# Fitting an antibody to a putative gamma-glutamylcyclotransferase

The surface this antibody covered was mostly helical, with a patch of strand and a few loop residues alongside. It belongs to a putative gamma-glutamylcyclotransferase from Chloroflexota, and it mixes leucines and tyrosines with charged side chains. The structures and binding effects described here all came from computer prediction, and none was measured in a laboratory.

Target sequence, possibly a single domain of the protein: MMEKLFAYGTLCDPATQERLLGRTLGAGCPDTLRGYRLSRLRGIHTDYTIVQPQAGSTVSGTRYEVTDEELALLDAYEGEAYQRVSVTLISKTRAWLYCENPRSRFSHHIEPLESN

Starting antibody Fv: VH: QVQLVQSGAEVKKPGASVKVSCKASGYTSTNNLISWVRQAPGQGIEWMGWIILDSGISNYAQKVQGRVTMTTDRSTSTAYMDLRSLRSDDTAVYYCARFAIERESPDNFYYIIDVWGQGTTVTVSS VL: DVVMTQSPLSLPVTLGQPASISCRSSQSLVYGDGNNFLNWFQQRPGQSPRRLIYKASNRDSGVPDRFSGSGSGTDFTLKISRVEAEDVGFYYCMQSMFIRPTFGGGTKVEIK

The two are predicted to dock like this:
């Protein structure tokens, strides 16, 4: 029933959590994802945060506990540009991650952020 | 273009069950939700729950928790609401409605209820 | 859950005169860039609900200019500038800010 989620963008905002899931997820645990880089997905009015596979890169974020029901809502919220995959974090914890969906029509709208 | 067509009226005795269907047509996305509400005679609208059409994952209102089961048949694009252990105060018109998340930006999203079924009258009487 | 409170419960009006319906939420419905996530629905006798107003003040497609929505935070108003016979029915507010939608108790508009 409880799953682990690694979040790195707007899902870390307690106000977004309350609106989308009906609760806050708590403080969570800081963690780090290896082998991915933080990028931006260009939108019409704003850009979105997204991660793409990239050897040698890391992404800082927060690990939360969520239910399967909450994951289904997050799948609808993240939309076509994202896919959900299972990853192992630096903490050795397995968690779900929303990352680039390379089959998306929007994949060519993604630009790397400068990591340094 | 999206239409929701519900099953016909039902008359039931207390303690029975009812299963209302809601056939969706014109959907182009698999991640839309179907929300179920009811409206007792002379009363307001009461939310009962929602179900994700693609996955069958559901969430129920506390008042009906334990008595309701919502399911889907993806092959026919049909959602079902099964209410058990009926009481006279379950007499109502039951509606399904399209329920979706509209996201304009990372911080600016809201829920849409925009297409409603025609309603299914369920009468519970002895 | 967010509690939505409407007043009045019954609103008899004279044709051609204005009508006003109030809706109050137990929590603020303002988020992000200042949008208010409140909707108004009309339910004519024997029909399913139909959305009139979204984001507190935006008329849905095909909704006549005589309908207007206003308000912010926790207090919202639906106004009908000149009531017509076809406006008879029930009106509901609904918050669309949170995952579990909640509705006001409704206001019956009828011609006196």
């Amino acid at each position: 029933m409880m799953e682990k989620l690694f979040a790195y963008g707007t899902l870390c905002d307690p106000a977004t959590q309350e609106r989308l899931l009906g609760r806050t997820l708590g403080a969570g645990c800081p963690d780090t994802l290896r082998g991915y880089r933080l990028s931006r997905l260009r939108g019409i009015h704003t850009d979105y945060t997204i991660v793409q596979p990239q050897a040698g890169s890391t992404v800082s974020g927060t690990r939360y506990e969520v239910t399967d029901e909450e994951l289904a809502l997050l799948d609808a919220y993240e939309g076509e540009a994202y896919q959900r995959v299972s990853v192992t974090l630096i903490s050795k914890t397995r968690a779900w991650l929303y990352c680039e969906n390379p089959r998306s029509r929007f994949s060519h709208h993604i630009e790397p952020l400068e990591s340094n | 273009q999206v239409q929701l067509v519900q099953s016909g009226a039902e008359v039931k005795k207390p303690g029975a069950s009812v299963k209302v269907s809601c056939k969706a047509s014109g959907y182009t996305s698999t991640n839309n939700l179907i929300s179920w509400v009811r409206q007792a005679p002379g009363q307001g609208i009461e939310w009962m729950g929602w179900i994700i059409l693609d996955s069958g994952i559901s969430n129920y209102a506390q008042k009906v928790q334990g008595r309701v089961t919502m399911t889907t048949d993806r092959s026919t694009s049909t959602a079902y609401m099964d209410l058990r252990s009926l009481r006279s105060d379950d007499t109502a018109v039951y509606y399904c409605a399209r329920f979706a998340i509209e996201r304009e930006s990372p911080d600016n999203f809201y829920y849409i209820i925009d297409v409603w079924g025609q309603g299914t009258t369920v009468t519970v009487s002895s | 859950d967010v509690v939505m409170t409407q007043s009045p419960l019954s609103l008899p009006v004279t044709l051609g005169q204005p009508a006003s319906i109030s809706c109050r939420s137990s929590q603020s419905l303002v988020y992000g860039d200042g949008n208010n996530f409140l909707n108004w629905f009309q339910q004519r006798p024997g029909q399913s609900p139909r959305r009139l107003i979204y984001k507190a003040s935006n008329r849905d497609s095909g909704v006549p200019d005589r309908f207007s929505g206003s308000g912010s935070g926790t207090d919202f108003t639906l106004k009908i500038s000149r009531v017509e016979a076809e406006d008879v029915g029930f009106y509901y507010c609904m918050q669309s800010m949170f995952i579990r939608p909640t509705f006001g108790g409704g206001t019956k508009v009828e011609i006196k």

Residues are numbered sequentially along each chain. Each design was built on the best one so far, called the baseline, and compared with it.

## Heavy-chain R103->L

With heavy-chain R103->L, the antibody was predicted to bind more weakly than the baseline. This CDR-H3 arginine had packed against target Y77 and hydrogen-bonded to its backbone. Leucine is shorter and its side chain cannot donate a hydrogen bond, which may explain the decline, although the variant's placement on the target was too uncertain to check. Arginine stayed.

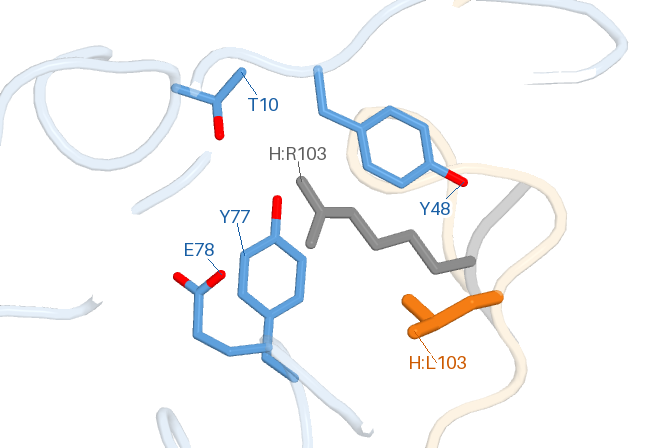
Heavy-chain R103->L beside target Y48, Y77 and E78, with the old side chain in gray, the new one in orange and target residues in blue. The close-ups each come from a single predicted structure, whose polar contacts are dashed; only those that persist from model to model count as bonds in the text.

## Heavy-chain Y111->F

Heavy-chain Y111->F made the predicted binding far stronger. The tyrosine, also in CDR-H3, had formed a hydrogen bond to the backbone of target R19. Phenylalanine gave up that bond and settled against target L20.

The two side chains differ only by a hydroxyl. Burying a polar group means stripping water from it, and a hydrogen bond does not always repay that cost, so a plain ring against a leucine was probably the better match. This design became the baseline.

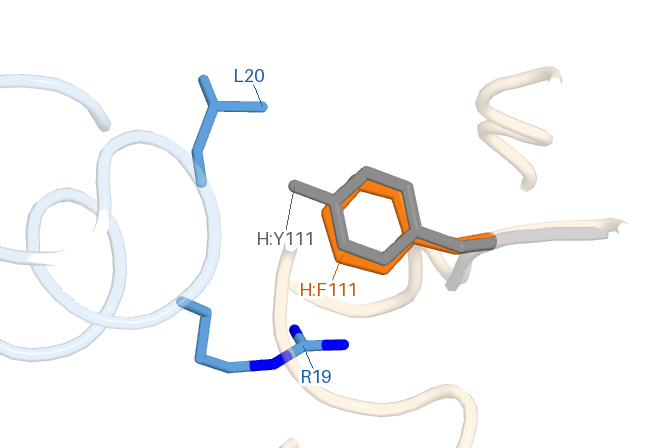
Heavy-chain Y111->F with target R19 and L20.

## Light-chain F98->Y

For light-chain F98->Y, computed binding was on par with the baseline. Either ring at this CDR-L3 position lay against target E18 and R19. The added hydroxyl found no hydrogen-bond partner on the target, and it apparently had room to sit harmlessly near these charged residues. Phenylalanine was retained.

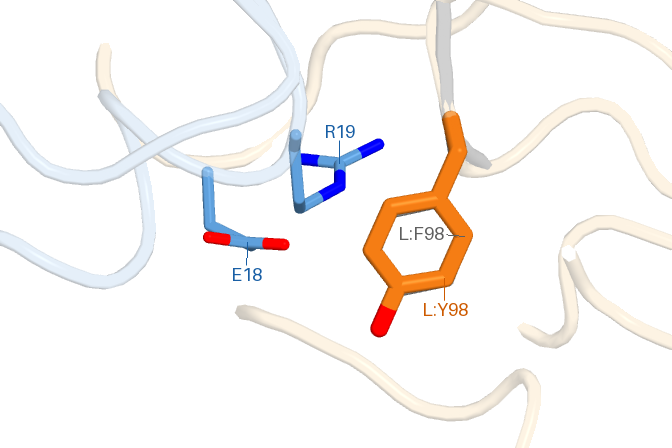
Light-chain F98->Y next to target E18 and R19.

## Heavy-chain F109->I

The design carrying heavy-chain F109->I was predicted to bind more weakly than the baseline. In CDR-H3, the phenylalanine had touched target T16, R19, L20 and Y77, while its backbone hydrogen-bonded to R19. Isoleucine preserved the backbone bond but packed only against Y77.

Nearby contacts shifted too: heavy-chain F111 reached target Y77, for example, while heavy-chain R103 left target Y48. The likely lesson is that a compact, branched side chain could not span the two helices as a broad ring did. The mutation was dropped.

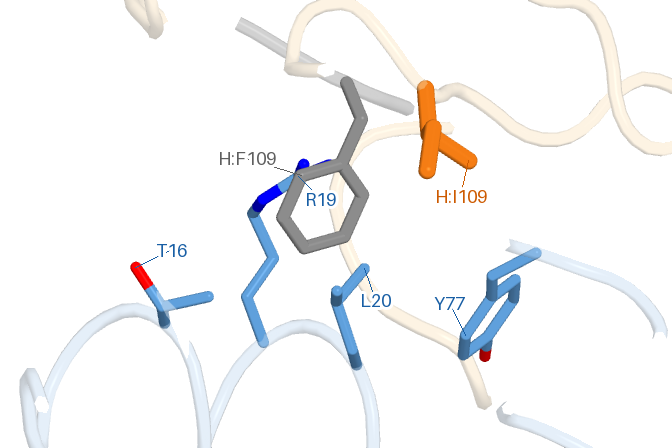
Heavy-chain F109->I among target T16, R19, L20 and Y77.

## Light-chain M97->W

With light-chain M97->W in place, modelled binding was worse. At the CDR-L3 position itself little changed, since both residues packed against target R19 and hydrogen-bonded to it through their backbone.

The difference appeared in CDR-L1, where light-chain Y31 lost its packing against target A15 and R19. A rigid, bulky tryptophan may have displaced a neighbor that the flexible methionine accommodated. Methionine stayed.

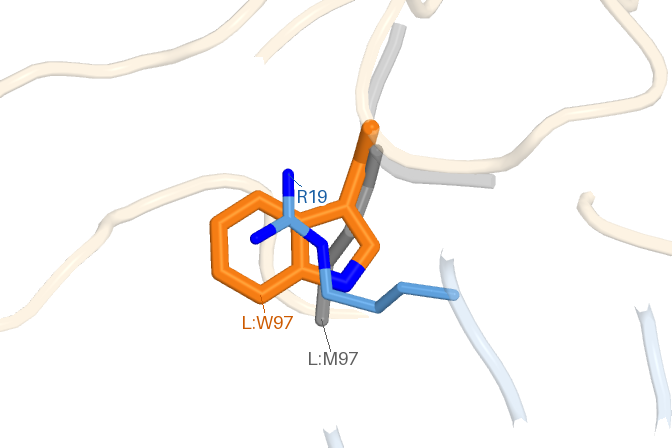
Light-chain M97->W beside target R19.

## Heavy-chain P106->L

Heavy-chain P106->L left predicted binding about level with the baseline. This CDR-H3 proline had rested against target T46 and Y48, with a backbone hydrogen bond to target Y77. Leucine kept Y48 and reached target T10 and D47, but lost T46 and the hydrogen bond.

Elsewhere, heavy-chain F109 came away from target T16 and light-chain Y31 from target A15. Gains and losses seem to have cancelled, and the baseline kept its proline.

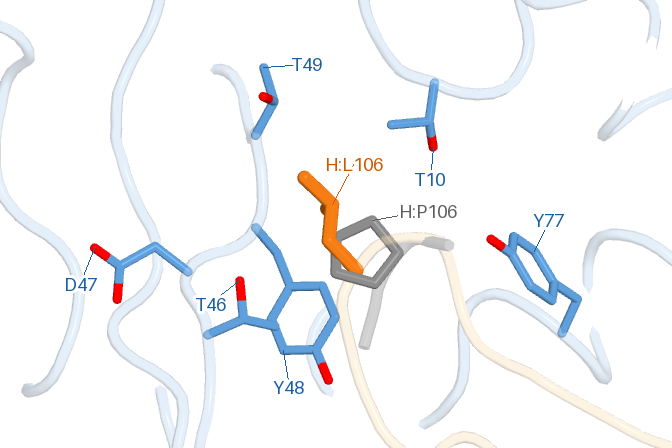
Heavy-chain P106->L with target T10, T46, D47, Y48, T49 and Y77.

## Heavy-chain I52->L

The heavy-chain I52->L design was expected to bind about as strongly as the baseline. Isoleucine and leucine both packed against target A72 from this CDR-H2 position. They have the same size and similar hydrophobicity, and moving the branch point apparently mattered little against a small alanine. The mutation was not carried forward.

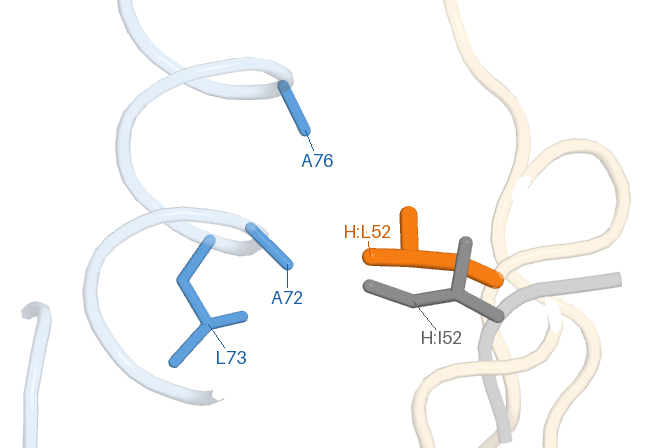
Heavy-chain I52->L near target A72, L73 and A76.

## Heavy-chain I52->N

With heavy-chain I52->N, the prediction was for better binding. Where isoleucine had simply leaned on target A72, asparagine hydrogen-bonded to that residue's backbone. New packing appeared around it: heavy-chain N31 met target D75, heavy-chain L33 met target A76, and heavy-chain W50 met target A72. Heavy-chain F109 lost touch with target T16, as did light-chain F98 with target E18.

Alanine's small side chain can leave the neighboring backbone accessible. An amide could use that opening as neither isoleucine nor leucine could, plausibly drawing the heavy chain closer to the helix. This became the baseline, with heavy-chain F111 still in place.

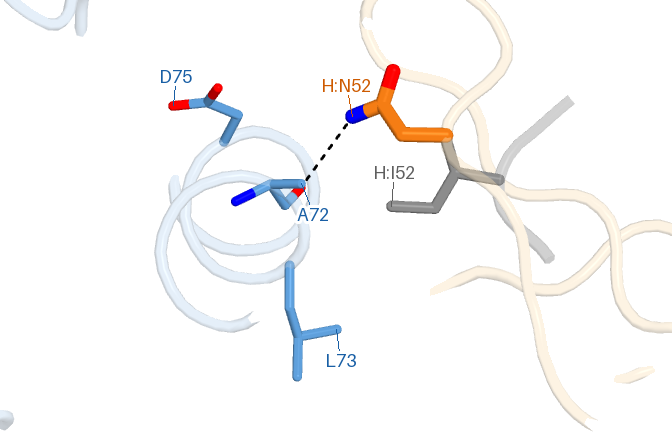
Heavy-chain I52->N near target A72, L73 and D75.

## Heavy-chain I101->W

For heavy-chain I101->W, computed binding was far weaker than the baseline's. The CDR-H3 isoleucine had packed against target Y77. Tryptophan held that contact and extended to target L20, and a few contacts formed elsewhere, including heavy-chain L33 with target L73.

However, heavy-chain F111 lost its hold on target L20, and heavy-chain P106 left target Y48. The large ring may have crowded a well-fitted region and taken the place of the phenylalanine on L20. Isoleucine was kept.

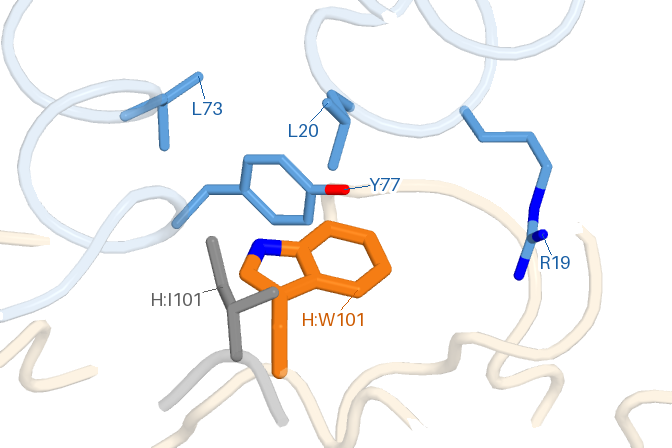
Heavy-chain I101->W among target R19, L20, L73 and Y77.

## Heavy-chain I101->R

Heavy-chain I101->R was predicted to bind far more weakly than the baseline. No reliable arrangement of the complex emerged, so there were no new contacts to compare with isoleucine's packing on target Y77.

Arginine and tryptophan differ chemically, but both are larger than isoleucine, which suggests that space here was limited. Bringing a charge into a largely hydrophobic patch may have added to the cost. The baseline was unchanged.

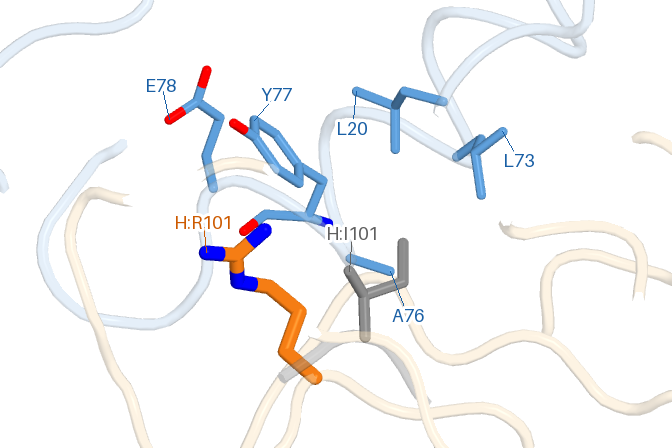
Heavy-chain I101->R, laid onto the earlier design's pose, with target L20, L73, A76, Y77 and E78.

## Heavy-chain D107->L

With heavy-chain D107->L, modelled binding stayed about the same. The CDR-H3 aspartate had sat close to target D13, putting like charges together. Leucine removed that pairing and formed a backbone hydrogen bond to target R19. Heavy-chain R103 also bonded to the backbone of target Y77, and heavy-chain F109 regained target T16.

These changes all look helpful, so the contacts do not explain the flat result. Aspartate remained.

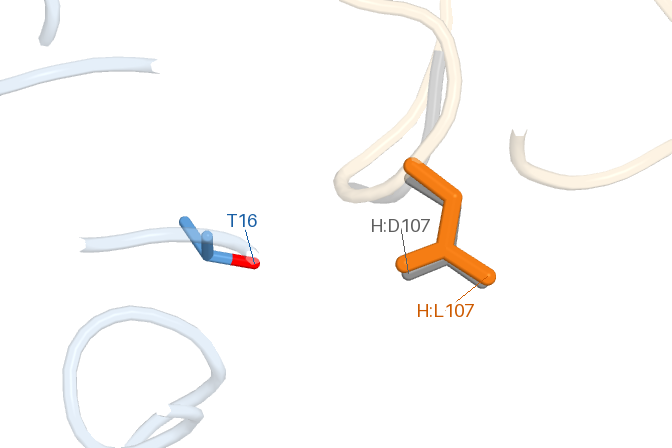
Heavy-chain D107->L near target T16.

## Heavy-chain P106->E

For heavy-chain P106->E, predicted binding was stronger than the baseline's. In this baseline, the proline had packed against target T10, T46 and Y48. Glutamate kept T10 and Y48, formed a salt bridge with target R40, and hydrogen-bonded to both the side chain and backbone of target T49. Its own backbone bonded to target T10, which heavy-chain D107 now touched as well. In exchange, heavy-chain E104 and S105 lost their backbone hydrogen bonds to target Y48.

Leucine had also replaced the proline, in an earlier baseline, without benefit. That points to the carboxylate as the likely source of the gain, since it could satisfy the charged and polar groups on the target's strands. This design became the baseline.

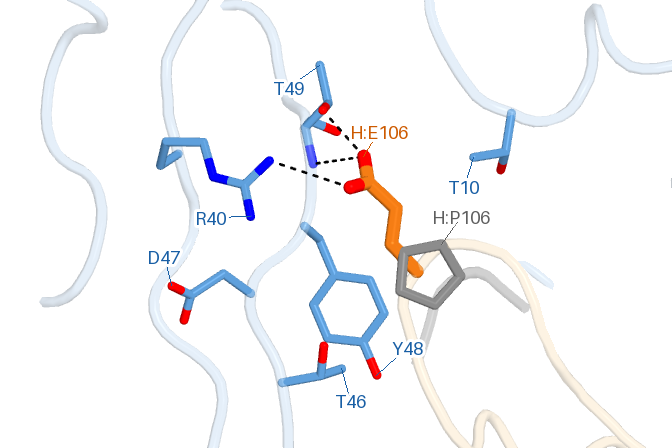
Heavy-chain P106->E with target T10, R40, T46, D47, Y48 and T49.

## Light-chain F98->Y

On the updated baseline, light-chain F98->Y was predicted to bind about equally well. Both rings now packed only against target R19, and the hydroxyl again made no bond to the target. The ring seemed to supply what this position needed in either background, and phenylalanine stayed.

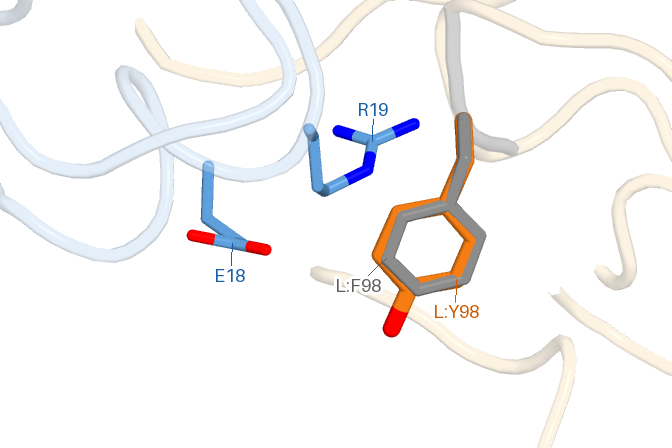
Light-chain F98->Y beside target E18 and R19.

## Light-chain I99->T

Light-chain I99->T left computed binding roughly unchanged. The CDR-L3 isoleucine had packed against target L20 and L73, with a backbone-to-backbone hydrogen bond to target R19. Threonine kept that bond and the L20 contact, exchanged L73 for target L21, and added a hydrogen bond to the backbone of L20.

Both side chains branch close to the backbone, and the new polar bond may have just offset the smaller hydrophobic surface. Isoleucine was retained.

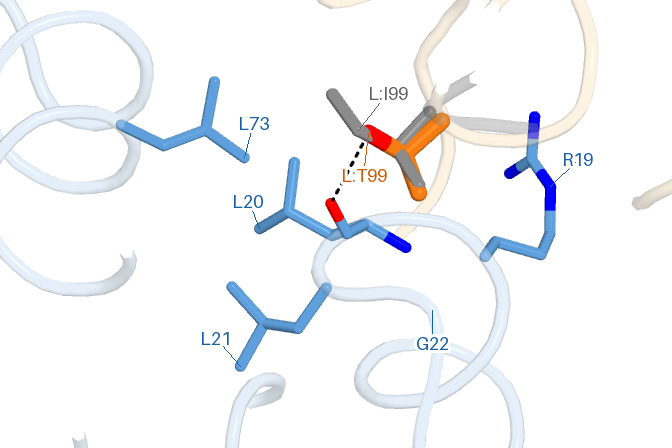
Light-chain I99->T among target R19, L20, L21, G22 and L73.

## Heavy-chain I57->N

For heavy-chain I57->N, expected binding was on par with the baseline. The CDR-H2 isoleucine had lain against target D68, E69 and A72. Asparagine kept D68 and A72 but lost E69, while heavy-chain N52 gained packing against A72.

Unlike the same substitution at heavy-chain position 52, this one created no hydrogen bond to the target, which may be why it brought no gain. It was not adopted.

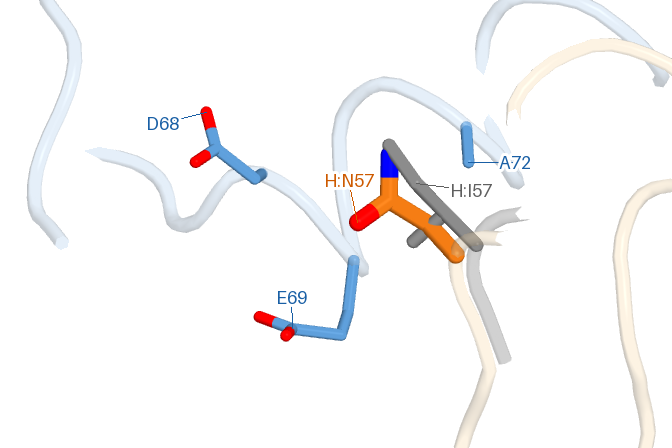
Heavy-chain I57->N beside target D68, E69 and A72.

## The resulting antibody

The best design overall combined heavy-chain Y111->F + I52->N + P106->E with the original light chain. It was predicted to bind far better than the starting antibody, and its interface was modelled with confidence.

Final sequence: VH: QVQLVQSGAEVKKPGASVKVSCKASGYTSTNNLISWVRQAPGQGIEWMGWINLDSGISNYAQKVQGRVTMTTDRSTSTAYMDLRSLRSDDTAVYYCARFAIERESEDNFYFIIDVWGQGTTVTVSS VL: DVVMTQSPLSLPVTLGQPASISCRSSQSLVYGDGNNFLNWFQQRPGQSPRRLIYKASNRDSGVPDRFSGSGSGTDFTLKISRVEAEDVGFYYCMQSMFIRPTFGGGTKVEIK

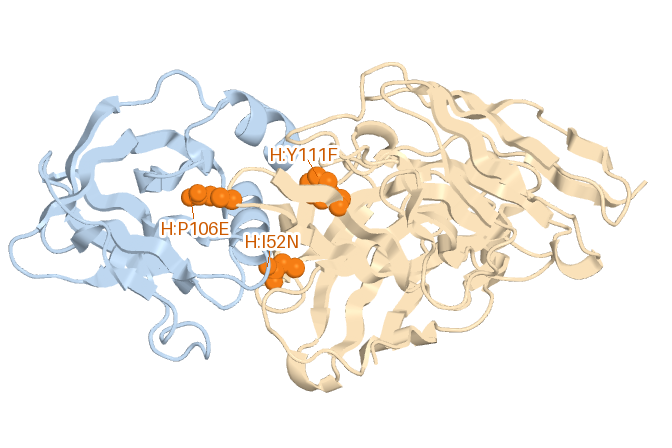
The whole final complex, with the target in pale blue, the antibody in pale orange and the side chains that differ from the start as orange spheres.

## What this target wants from a binder

The predictions favored a close hydrophobic fit around target L20 and Y77, with phenylalanine at heavy-chain positions 109 and 111 and a compact isoleucine at heavy-chain 101. Next to this patch, target R19 was held by backbone hydrogen bonds from heavy-chain F109 and light-chain M97 and I99, and by packing from light-chain Y31 and F98.

Around that core, they favored polar side chains with specific partners: asparagine at heavy-chain 52 for the backbone of target A72, glutamate at heavy-chain 106 for target R40 and T49, and arginine at heavy-chain 103, which in the final model bonded to target Y77 and formed a salt bridge with target E78. Heavy-chain 57 and 107 and light-chain 98 and 99 tolerated the substitutions tried.

The predictions argued against larger side chains at heavy-chain 101, tryptophan at light-chain 97, a hydroxyl on the ring at heavy-chain 111, and replacing heavy-chain R103 or F109 with a smaller aliphatic residue. A new contact was no guarantee of better predicted binding, especially when a neighbor lost its own.